# Substitutions in a minibinder against an Acetobacteraceae two-component transcriptional regulator

The surface this binder covers combines an exposed face of one helix, a cluster of acidic side chains and a nearby proline-containing loop. It belongs to a two-component transcriptional regulator from Acetobacteraceae, and the sequence used may be just one domain of that protein. The 69-residue binder meets it mainly with its second and third helices.

Target sequence: MRILLVEDEFLIRLTLAEALTDAGYDVLEAESGDQALGVLEQDPSIRVLLTDIQLPGQLNGLALASKARATRPALPVIYMTGRPDTMADTTQGNLDAFIAKPYLPSQVAATVRRLTEE

Starting binder: SIAEEVIAFRRDPYRNGGLVTDEERDAVVEILRENTQEIGREYLRLKDSMSEDERIGFQFPIQLLQAAQ

This is the structural model for those sequences.
Amino acid sequence: MRILLVEDEFLIRLTLAEALTDAGYDVLEAESGDQALGVLEQDPSIRVLLTDIQLPGQLNGLALASKARATRPALPVIYMTGRPDTMADTTQGNLDAFIAKPYLPSQVAATVRRLTEE
Amino acid sequence: SIAEEVIAFRRDPYRNGGLVTDEERDAVVEILRENTQEIGREYLRLKDSMSEDERIGFQFPIQLLQAAQ
Repeated sequence: MRILLVEDEFLIRLTLAEALTDAGYDVLEAESGDQALGVLEQDPSIRVLLTDIQLPGQLNGLALASKARATRPALPVIYMTGRPDTMADTTQGNLDAFIAKPYLPSQVAATVRRLTEE
Repeated sequence: SIAEEVIAFRRDPYRNGGLVTDEERDAVVEILRENTQEIGREYLRLKDSMSEDERIGFQFPIQLLQAAQ
């Protein structure tokens, strides 16, 4: 299963991508929301968007997810956020998950599994 | 080396990120951001040989970096 990981900090991206690869996922990486949109446009097989909310450039993770869902309305999105309480009301259900910073890579893998098993 | 300094800071009795001073946190974050390629290479070299304590310890500076975002 293919995941797009969007994270601007190299060490966070490296260690998370490696943990997800070890869990059996095929991980594509992007450093910004703009780069992530390019990757999504090139690869229709991406099954999950995994993104920081704070990203450099023009698109933060919320805006990125909104644009991605314009063509993929059922795309699951996992947000890493320093402010999970302000976002909790939007995750009622099904396509959104929020992971509080600081997190461990194992929490991310468990969340991907939960959103993609059903 | 810089990677050795990051590894030496990797003790993680403070997994919740709250028990270093702001000054200590900022210093670690600066080291990580200034030396990302070297630290990444060292992580990849060491990851399969790390003890459980070392693996937990390495996540602490990464979590400080996450919190600085």

All structures here are computed models, and the binding outcomes are predictions drawn from them rather than measurements. Every substitution is in the binder, and each design is made from and compared with the running best.

## Pro13Ala/Gln37Tyr/Pro61Val

In this binder, Pro13Ala/Gln37Tyr/Pro61Val boosts predicted binding. Gln37, on helix 2, only grazes target Phe10, whereas tyrosine packs against it, a natural pairing of aromatic rings. Binder Ile62 also gains contact with target Thr15. Positions 13 and 61 make no lasting target contact, though removing prolines may steady helices 1 and 3. The credit cannot be divided, and all three substitutions carry forward into the running best.

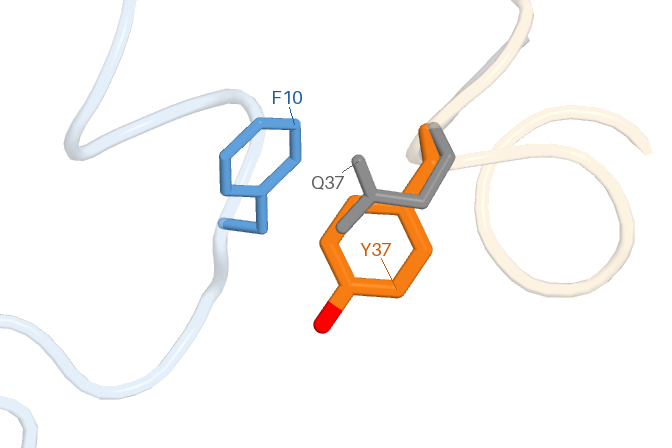
Gln37Tyr beside target Phe10, with the old side chain gray, the new one orange and target residues blue. Throughout, dashed lines are the polar contacts of just the one model drawn; the discussion ignores those that don't recur across predictions.

## Leu65Met/Gln66Phe/Gln69Phe

The modelled interface after Leu65Met/Gln66Phe/Gln69Phe is plausibly much less stable. At the end of helix 3, Met65 loses leucine's packing on target Glu9, Leu11 and Ile12. Phe66 packs on target Glu9 and Ile12 but cannot keep glutamine's hydrogen bond to the target's Tyr103 backbone. Terminal Phe69 gives up hydrogen bonds to target Glu7 and Lys101, and the binder shifts. This partly polar region seems poorly served by two phenyl rings.

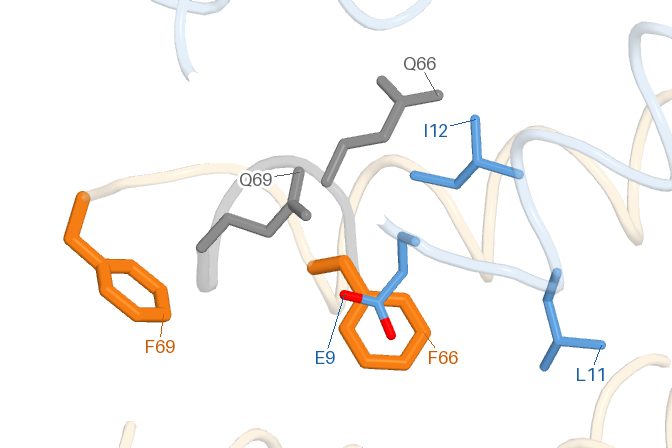
Gln66Phe and Gln69Phe near target Glu9, Leu11 and Ile12, with the old binder laid onto the new pose.

## Gly40Gln/Leu44Met/Leu65Asn

Going by the prediction, Gly40Gln/Leu44Met/Leu65Asn weakens binding severely. The model cannot place this binder reliably, so only the old contacts offer clues. Gly40, on helix 2, skims target Phe10, Leu11 and Leu14, where glutamine may not fit. Leu44 packs on target Leu14, and Asn65 replaces a hydrophobic contact residue with a polar one.

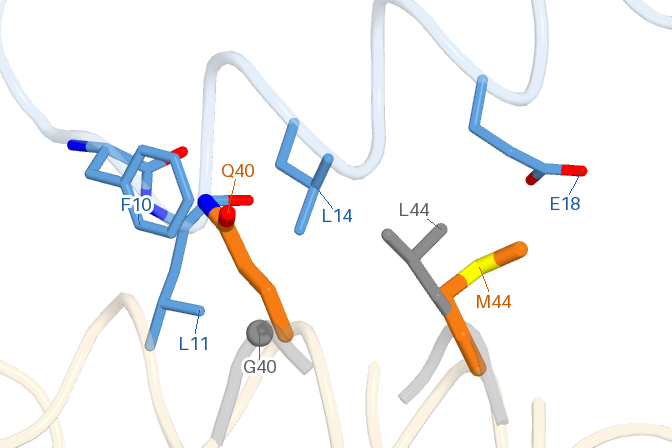
Gly40Gln and Leu44Met near target Phe10, Leu11 and Leu14, with the variant laid onto the earlier pose.

## Leu44Ala/Gln59Asn/Gln69Phe

The binder carrying Leu44Ala/Gln59Asn/Gln69Phe is predicted to underperform the running best by a wide margin. Ala44 no longer reaches target Leu14, and Asn59, on helix 3, loses a light touch on target Leu104 and Pro105. Phe69 packs on target Glu9 and hydrogen-bonds to Lys101 through backbone, but the bond to Glu7 is gone. Lost reach and lost polarity could both contribute.

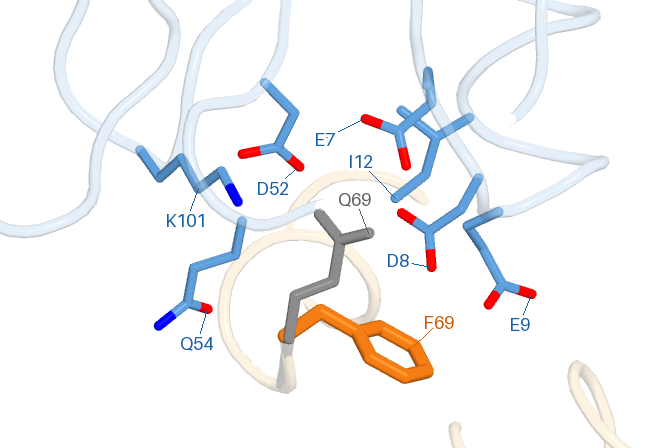
Gln69Phe among target Glu7, Glu9 and Lys101.

## Val28Leu

For target binding, Val28Leu is expected to put the binder about on par with the running best. Neither side chain at this helix 2 position makes steady contact with the target, so the extra carbon adds nothing to the interface. Val28 stays.

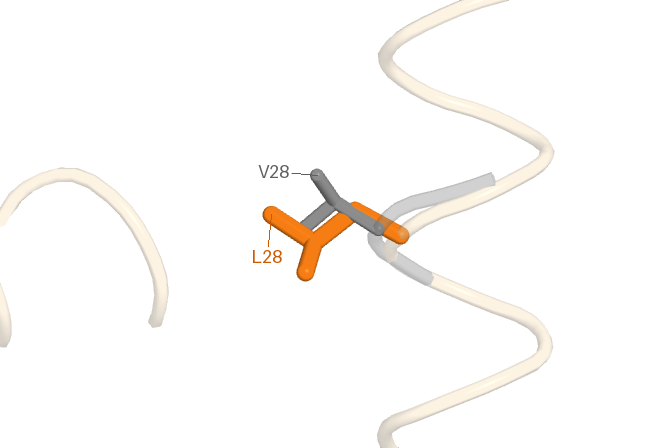
Val28Leu, with no target residue close enough to draw.

## Leu44Ile

In this binder, Leu44Ile does not appreciably alter predicted binding. Isoleucine packs on target Leu14 just as leucine does, suggesting that this contact accepts either branching pattern in a hydrophobe of this size. Leu44 is retained.

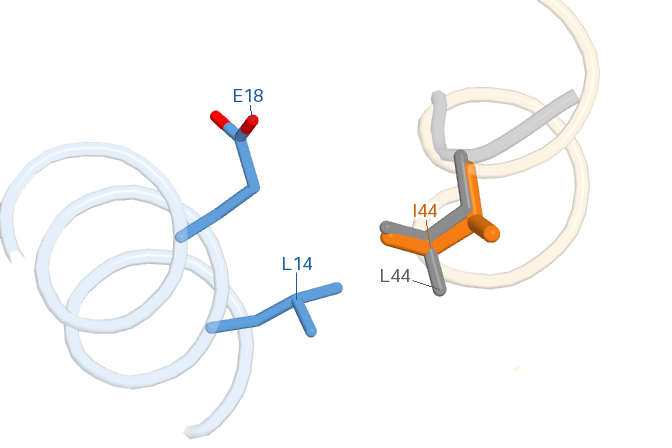
Leu44Ile beside target Leu14 and Glu18.

## Tyr43Val/Ile62Val/Leu65Tyr

After Tyr43Val/Ile62Val/Leu65Tyr, the interface is predicted to be far less stable. No dependable binding arrangement emerges. In the running best, Tyr43 on helix 2 covers target Thr15 and Glu18, while Ile62 on helix 3 covers target Leu11, Ile12 and Thr15. Shrinking both while enlarging position 65 probably spoils the fit against the target helix.

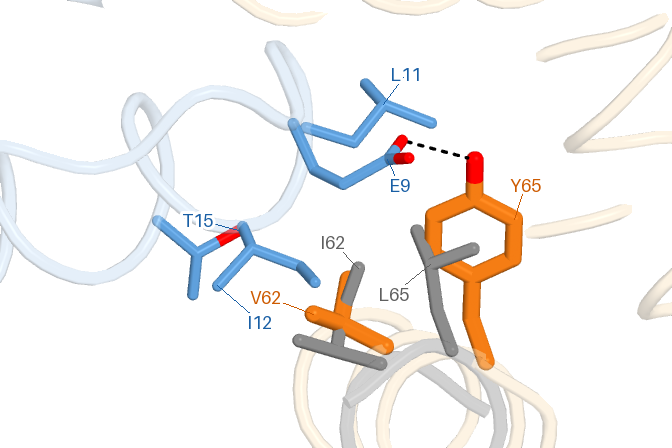
Leu65Tyr and Ile62Val near target Glu9, Leu11, Ile12 and Thr15.

## Lys47Tyr/Gln63Leu/Gln66Met

My reading of the prediction is that Lys47Tyr/Gln63Leu/Gln66Met greatly weakens binding. On helix 2, Tyr47 trades lysine's salt bridge with target Glu18 for a hydrogen bond to target Asp22. On helix 3, Leu63 and Met66 still pack around target Pro102, but neither can reproduce the glutamines' hydrogen bonds to the target's Tyr103 backbone. Hydrophobic contact apparently cannot make up for these combined polar losses.

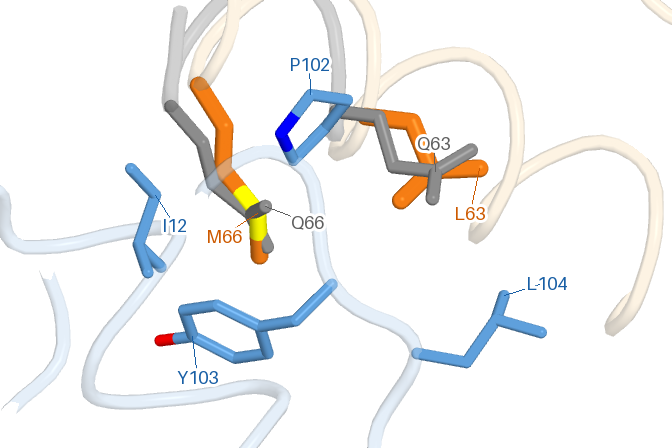
Gln66Met and Gln63Leu against target Ile12, Pro102, Tyr103 and Leu104.

## Ile62Tyr

With Ile62Tyr, the binder falls far behind the running best in predicted binding. Tyrosine keeps target Ile12 and Thr15 and reaches Leu104 and Pro105, but leaves Leu11. Binder Leu32 also loses target Leu11, and binder Gln63 loses its packing and hydrogen bond with target Tyr103. As this substitution comes alone, it is good evidence that the site favors isoleucine's shape over a large ring that disturbs neighboring contacts.

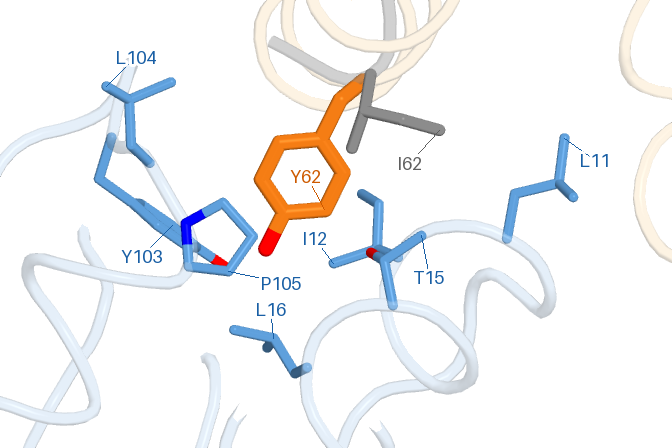
Ile62Tyr among target Leu11, Ile12, Thr15, Leu104 and Pro105.

## Leu32Phe/Tyr37Ile/Leu65Lys

In predicted binding, Leu32Phe/Tyr37Ile/Leu65Lys makes the binder far inferior to the running best. The model settles on no trustworthy placement. Leu32, on helix 2, and Leu65 both previously pack on target Leu11, which would now face a bulkier ring and a charged side chain. Ile37 also removes the aromatic partner of target Phe10. Any of these could matter.

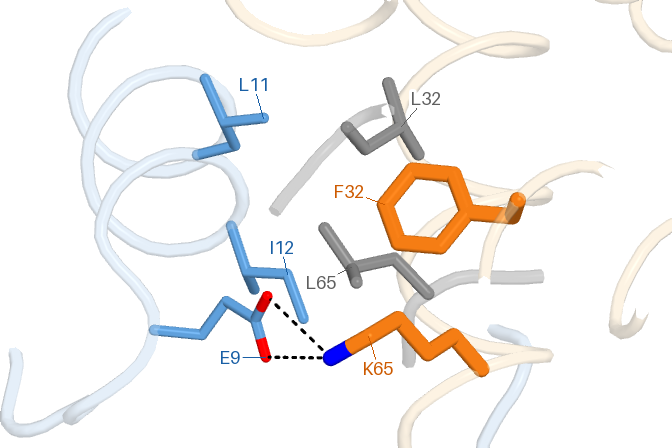
Leu65Lys and Leu32Phe around target Glu9, Leu11 and Ile12.

## Gly40Ser/Phe58Tyr/Ile62Leu

In this binder, Gly40Ser/Phe58Tyr/Ile62Leu sharply reduces predicted binding. The substitutions look conservative, yet the binder's position becomes uncertain. Serine adds bulk where Gly40 lies close to the target, Tyr58 adds a hydroxyl to a helix 3 ring that packs on target Thr15, and Leu62 reshapes a central contact. A tight fit is one possible explanation.

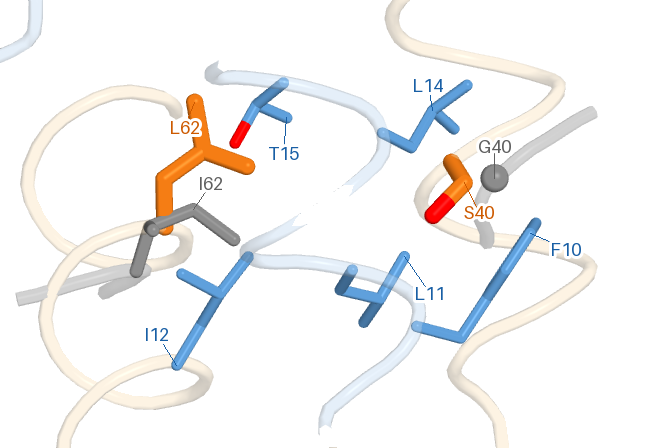
Ile62Leu and Gly40Ser near target Phe10, Leu11, Ile12, Leu14 and Thr15, with the variant laid onto the earlier pose.

## Arg33Phe/Phe58Leu/Gln69Leu

The computed interface after Arg33Phe/Phe58Leu/Gln69Leu is plausibly much less stable. Phe33, on helix 2, forfeits the salt bridge to target Glu9, and Leu58 loses target Thr15. Leu69 packs on target Glu9 in place of glutamine's hydrogen bonds. Binder Thr36 gains hydrogen bonds to target Glu9 and the Leu11 backbone, but binder Leu32 and Ile62 each lose packing. The acidic patch likely prefers its charged and polar partners.

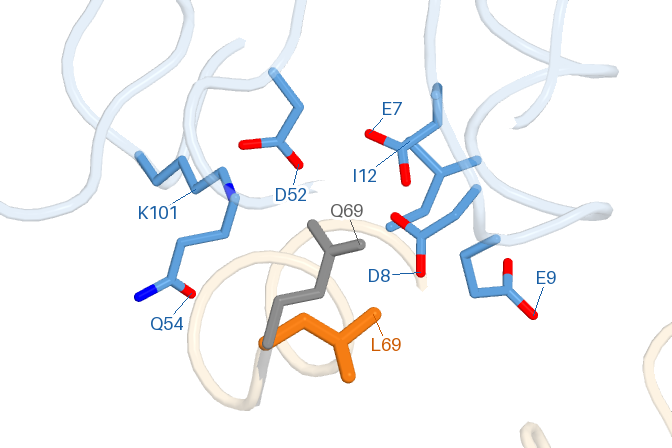
Gln69Leu near target Glu7, Glu9 and Lys101.

## Thr36Lys/Tyr37Leu/Gln63Met

From the model, my guess is that Thr36Lys/Tyr37Leu/Gln63Met leaves binding essentially unchanged. Lys36, on helix 2, keeps threonine's contact with target Phe10 and adds Leu11, while Leu37 still packs on Phe10. Met63 packs on target Pro102 and Leu104 but loses the hydrogen bond to Tyr103. That bond appears dispensable here, where binder Gln66 remains, although gains and losses may cancel. None of these substitutions is kept.

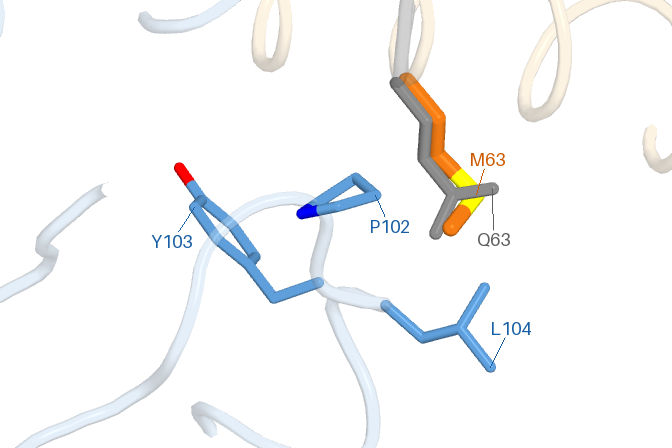
Gln63Met beside target Pro102, Tyr103 and Leu104.

## Gln66Asp

The binder carrying Gln66Asp is predicted to underperform the running best. Aspartate forms a salt bridge with target Lys101, but sits close to the negative charges of target Glu7, Asp8 and Asp52 and loses the Tyr103 backbone hydrogen bond. Other contacts rearrange, with binder Gln69 releasing target Glu7. Repulsion probably adds to the cost of losing a hydrogen bond that phenylalanine and methionine also fail to make.

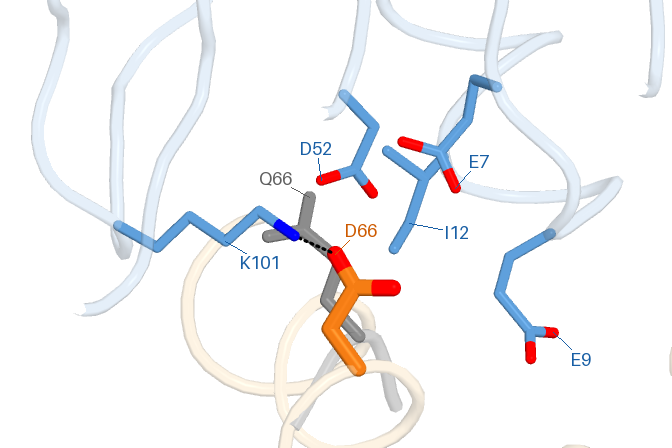
Gln66Asp near target Glu7, Asp52 and Lys101, with the old binder laid onto the new pose.

## Leu19Lys

For predicted binding, Leu19Lys leaves the binder roughly level with the running best. Position 19 lies in a loop with no lasting target contact before or after, so the new charge finds no partner across the interface. Leu19 stays.

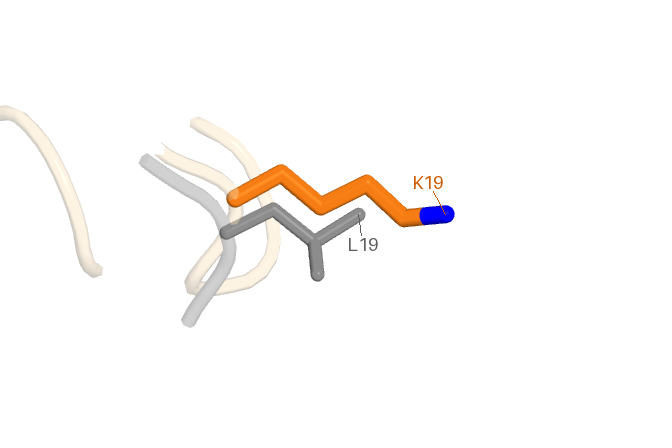
Leu19Lys, with no target residue near enough to show.

## Ala8Glu/Tyr37Asp/Gln63Val

In this binder, Ala8Glu/Tyr37Asp/Gln63Val reduces predicted binding. Position 8, on helix 1, remains away from the target. Short, charged Asp37 loses target Phe10, and Val63 keeps target Pro102 but neither packs on nor hydrogen-bonds to Tyr103. Binder Leu32 also loses target Leu11. Since the longer Leu37 and Met63 are tolerated together, lost packing is a reasonable suspect.

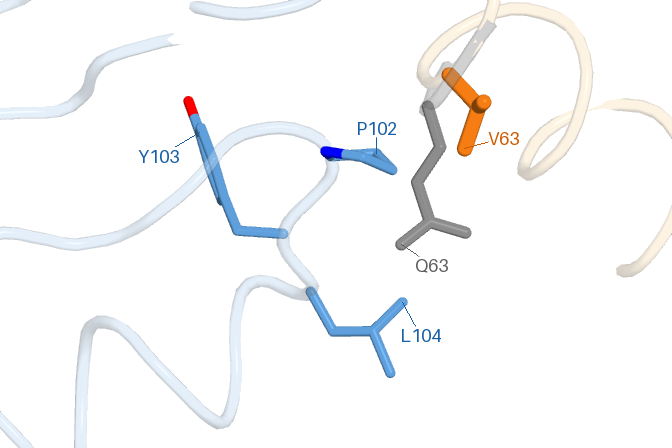
Gln63Val beside target Pro102, Tyr103 and Leu104.

## Gln69Asn

The modelled interface after Gln69Asn is plausibly about as stable as before. The shorter amide hydrogen-bonds to target Glu9 instead of Glu7 and Lys101. The binder's terminus seems able to switch polar partners at little cost. Gln69 is retained.

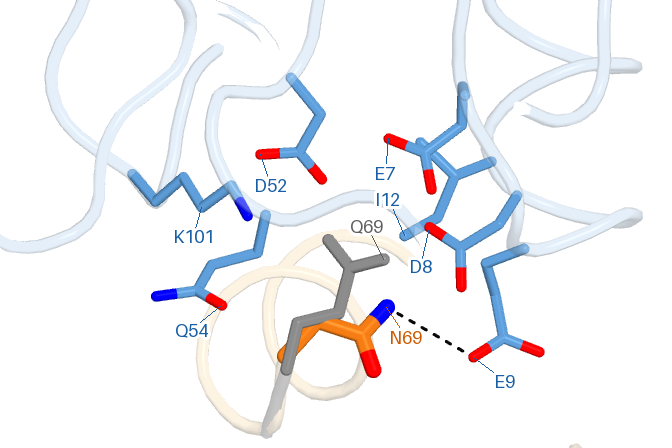
Gln69Asn near target Glu7, Glu9 and Lys101.

## Arg10Gly

The prediction is that Arg10Gly strengthens binding greatly. Neither arginine nor glycine at this helix 1 position makes steady target contact, and the only new contact is binder Thr36 packing on target Leu11. The contacts do not explain so large a gain, though an indirect effect on the binder's fold is possible. Gly10 carries forward.

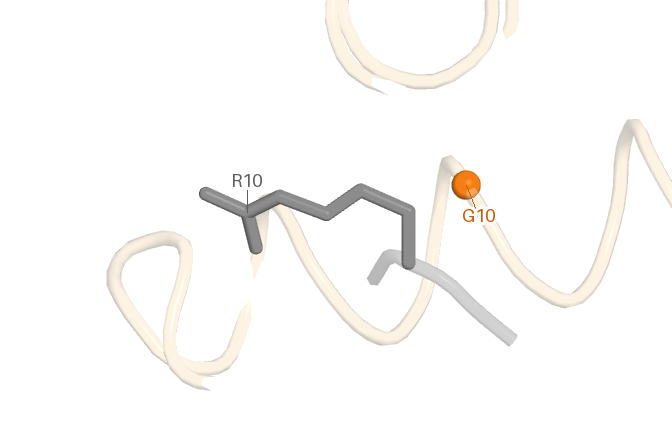
Arg10Gly, with no target residue within drawing range.

## The overall best design

The best design carries Arg10Gly/Pro13Ala/Gln37Tyr/Pro61Val. Its predicted binding is far better than the starting binder's, and its interface is modelled with confidence.

Final binder: SIAEEVIAFGRDAYRNGGLVTDEERDAVVEILRENTYEIGREYLRLKDSMSEDERIGFQFVIQLLQAAQ

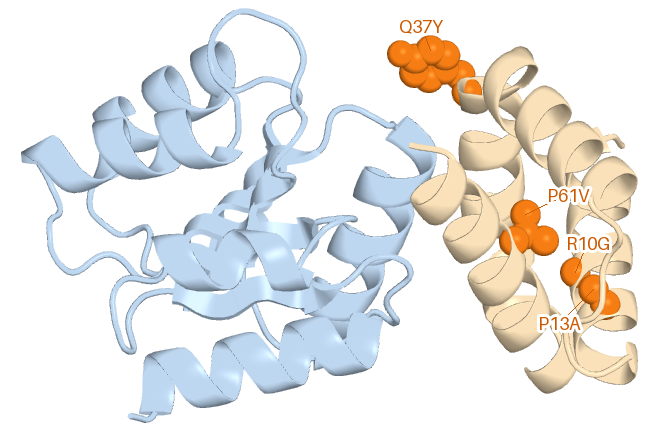
The final complex, with the target pale blue, the binder pale orange and side chains that differ from the start as orange spheres.

## What this target wants from a binder

The predictions favor closely fitted hydrophobic side chains along the target helix. Binder Leu32, Thr36, Ile39, Ile62 and Leu65 cover target Leu11 and Ile12, with position 62 clearly preferring isoleucine to tyrosine. Target Phe10 suits tyrosine or perhaps leucine at binder position 37, and target Leu14 accepts leucine or isoleucine at 44. Binder Tyr43 covers target Thr15 and Glu18.

Around this core, the models favor polar partners: binder Arg33 and Lys47 for target Glu9 and Glu18, binder Gln66 for the target's Tyr103 backbone, and an amide at binder position 69. Position 63 seems to need a long side chain against the target loop, though not necessarily a hydrogen bond.

The clearest things to avoid are a bulky ring at 62 and a negative charge at 66. Enlarging Gly40, replacing Leu65 and making position 69 hydrophobic also look risky, but each occurs only alongside other substitutions. Positions outside the interface deserve attention too, since the largest predicted gain comes from one of them.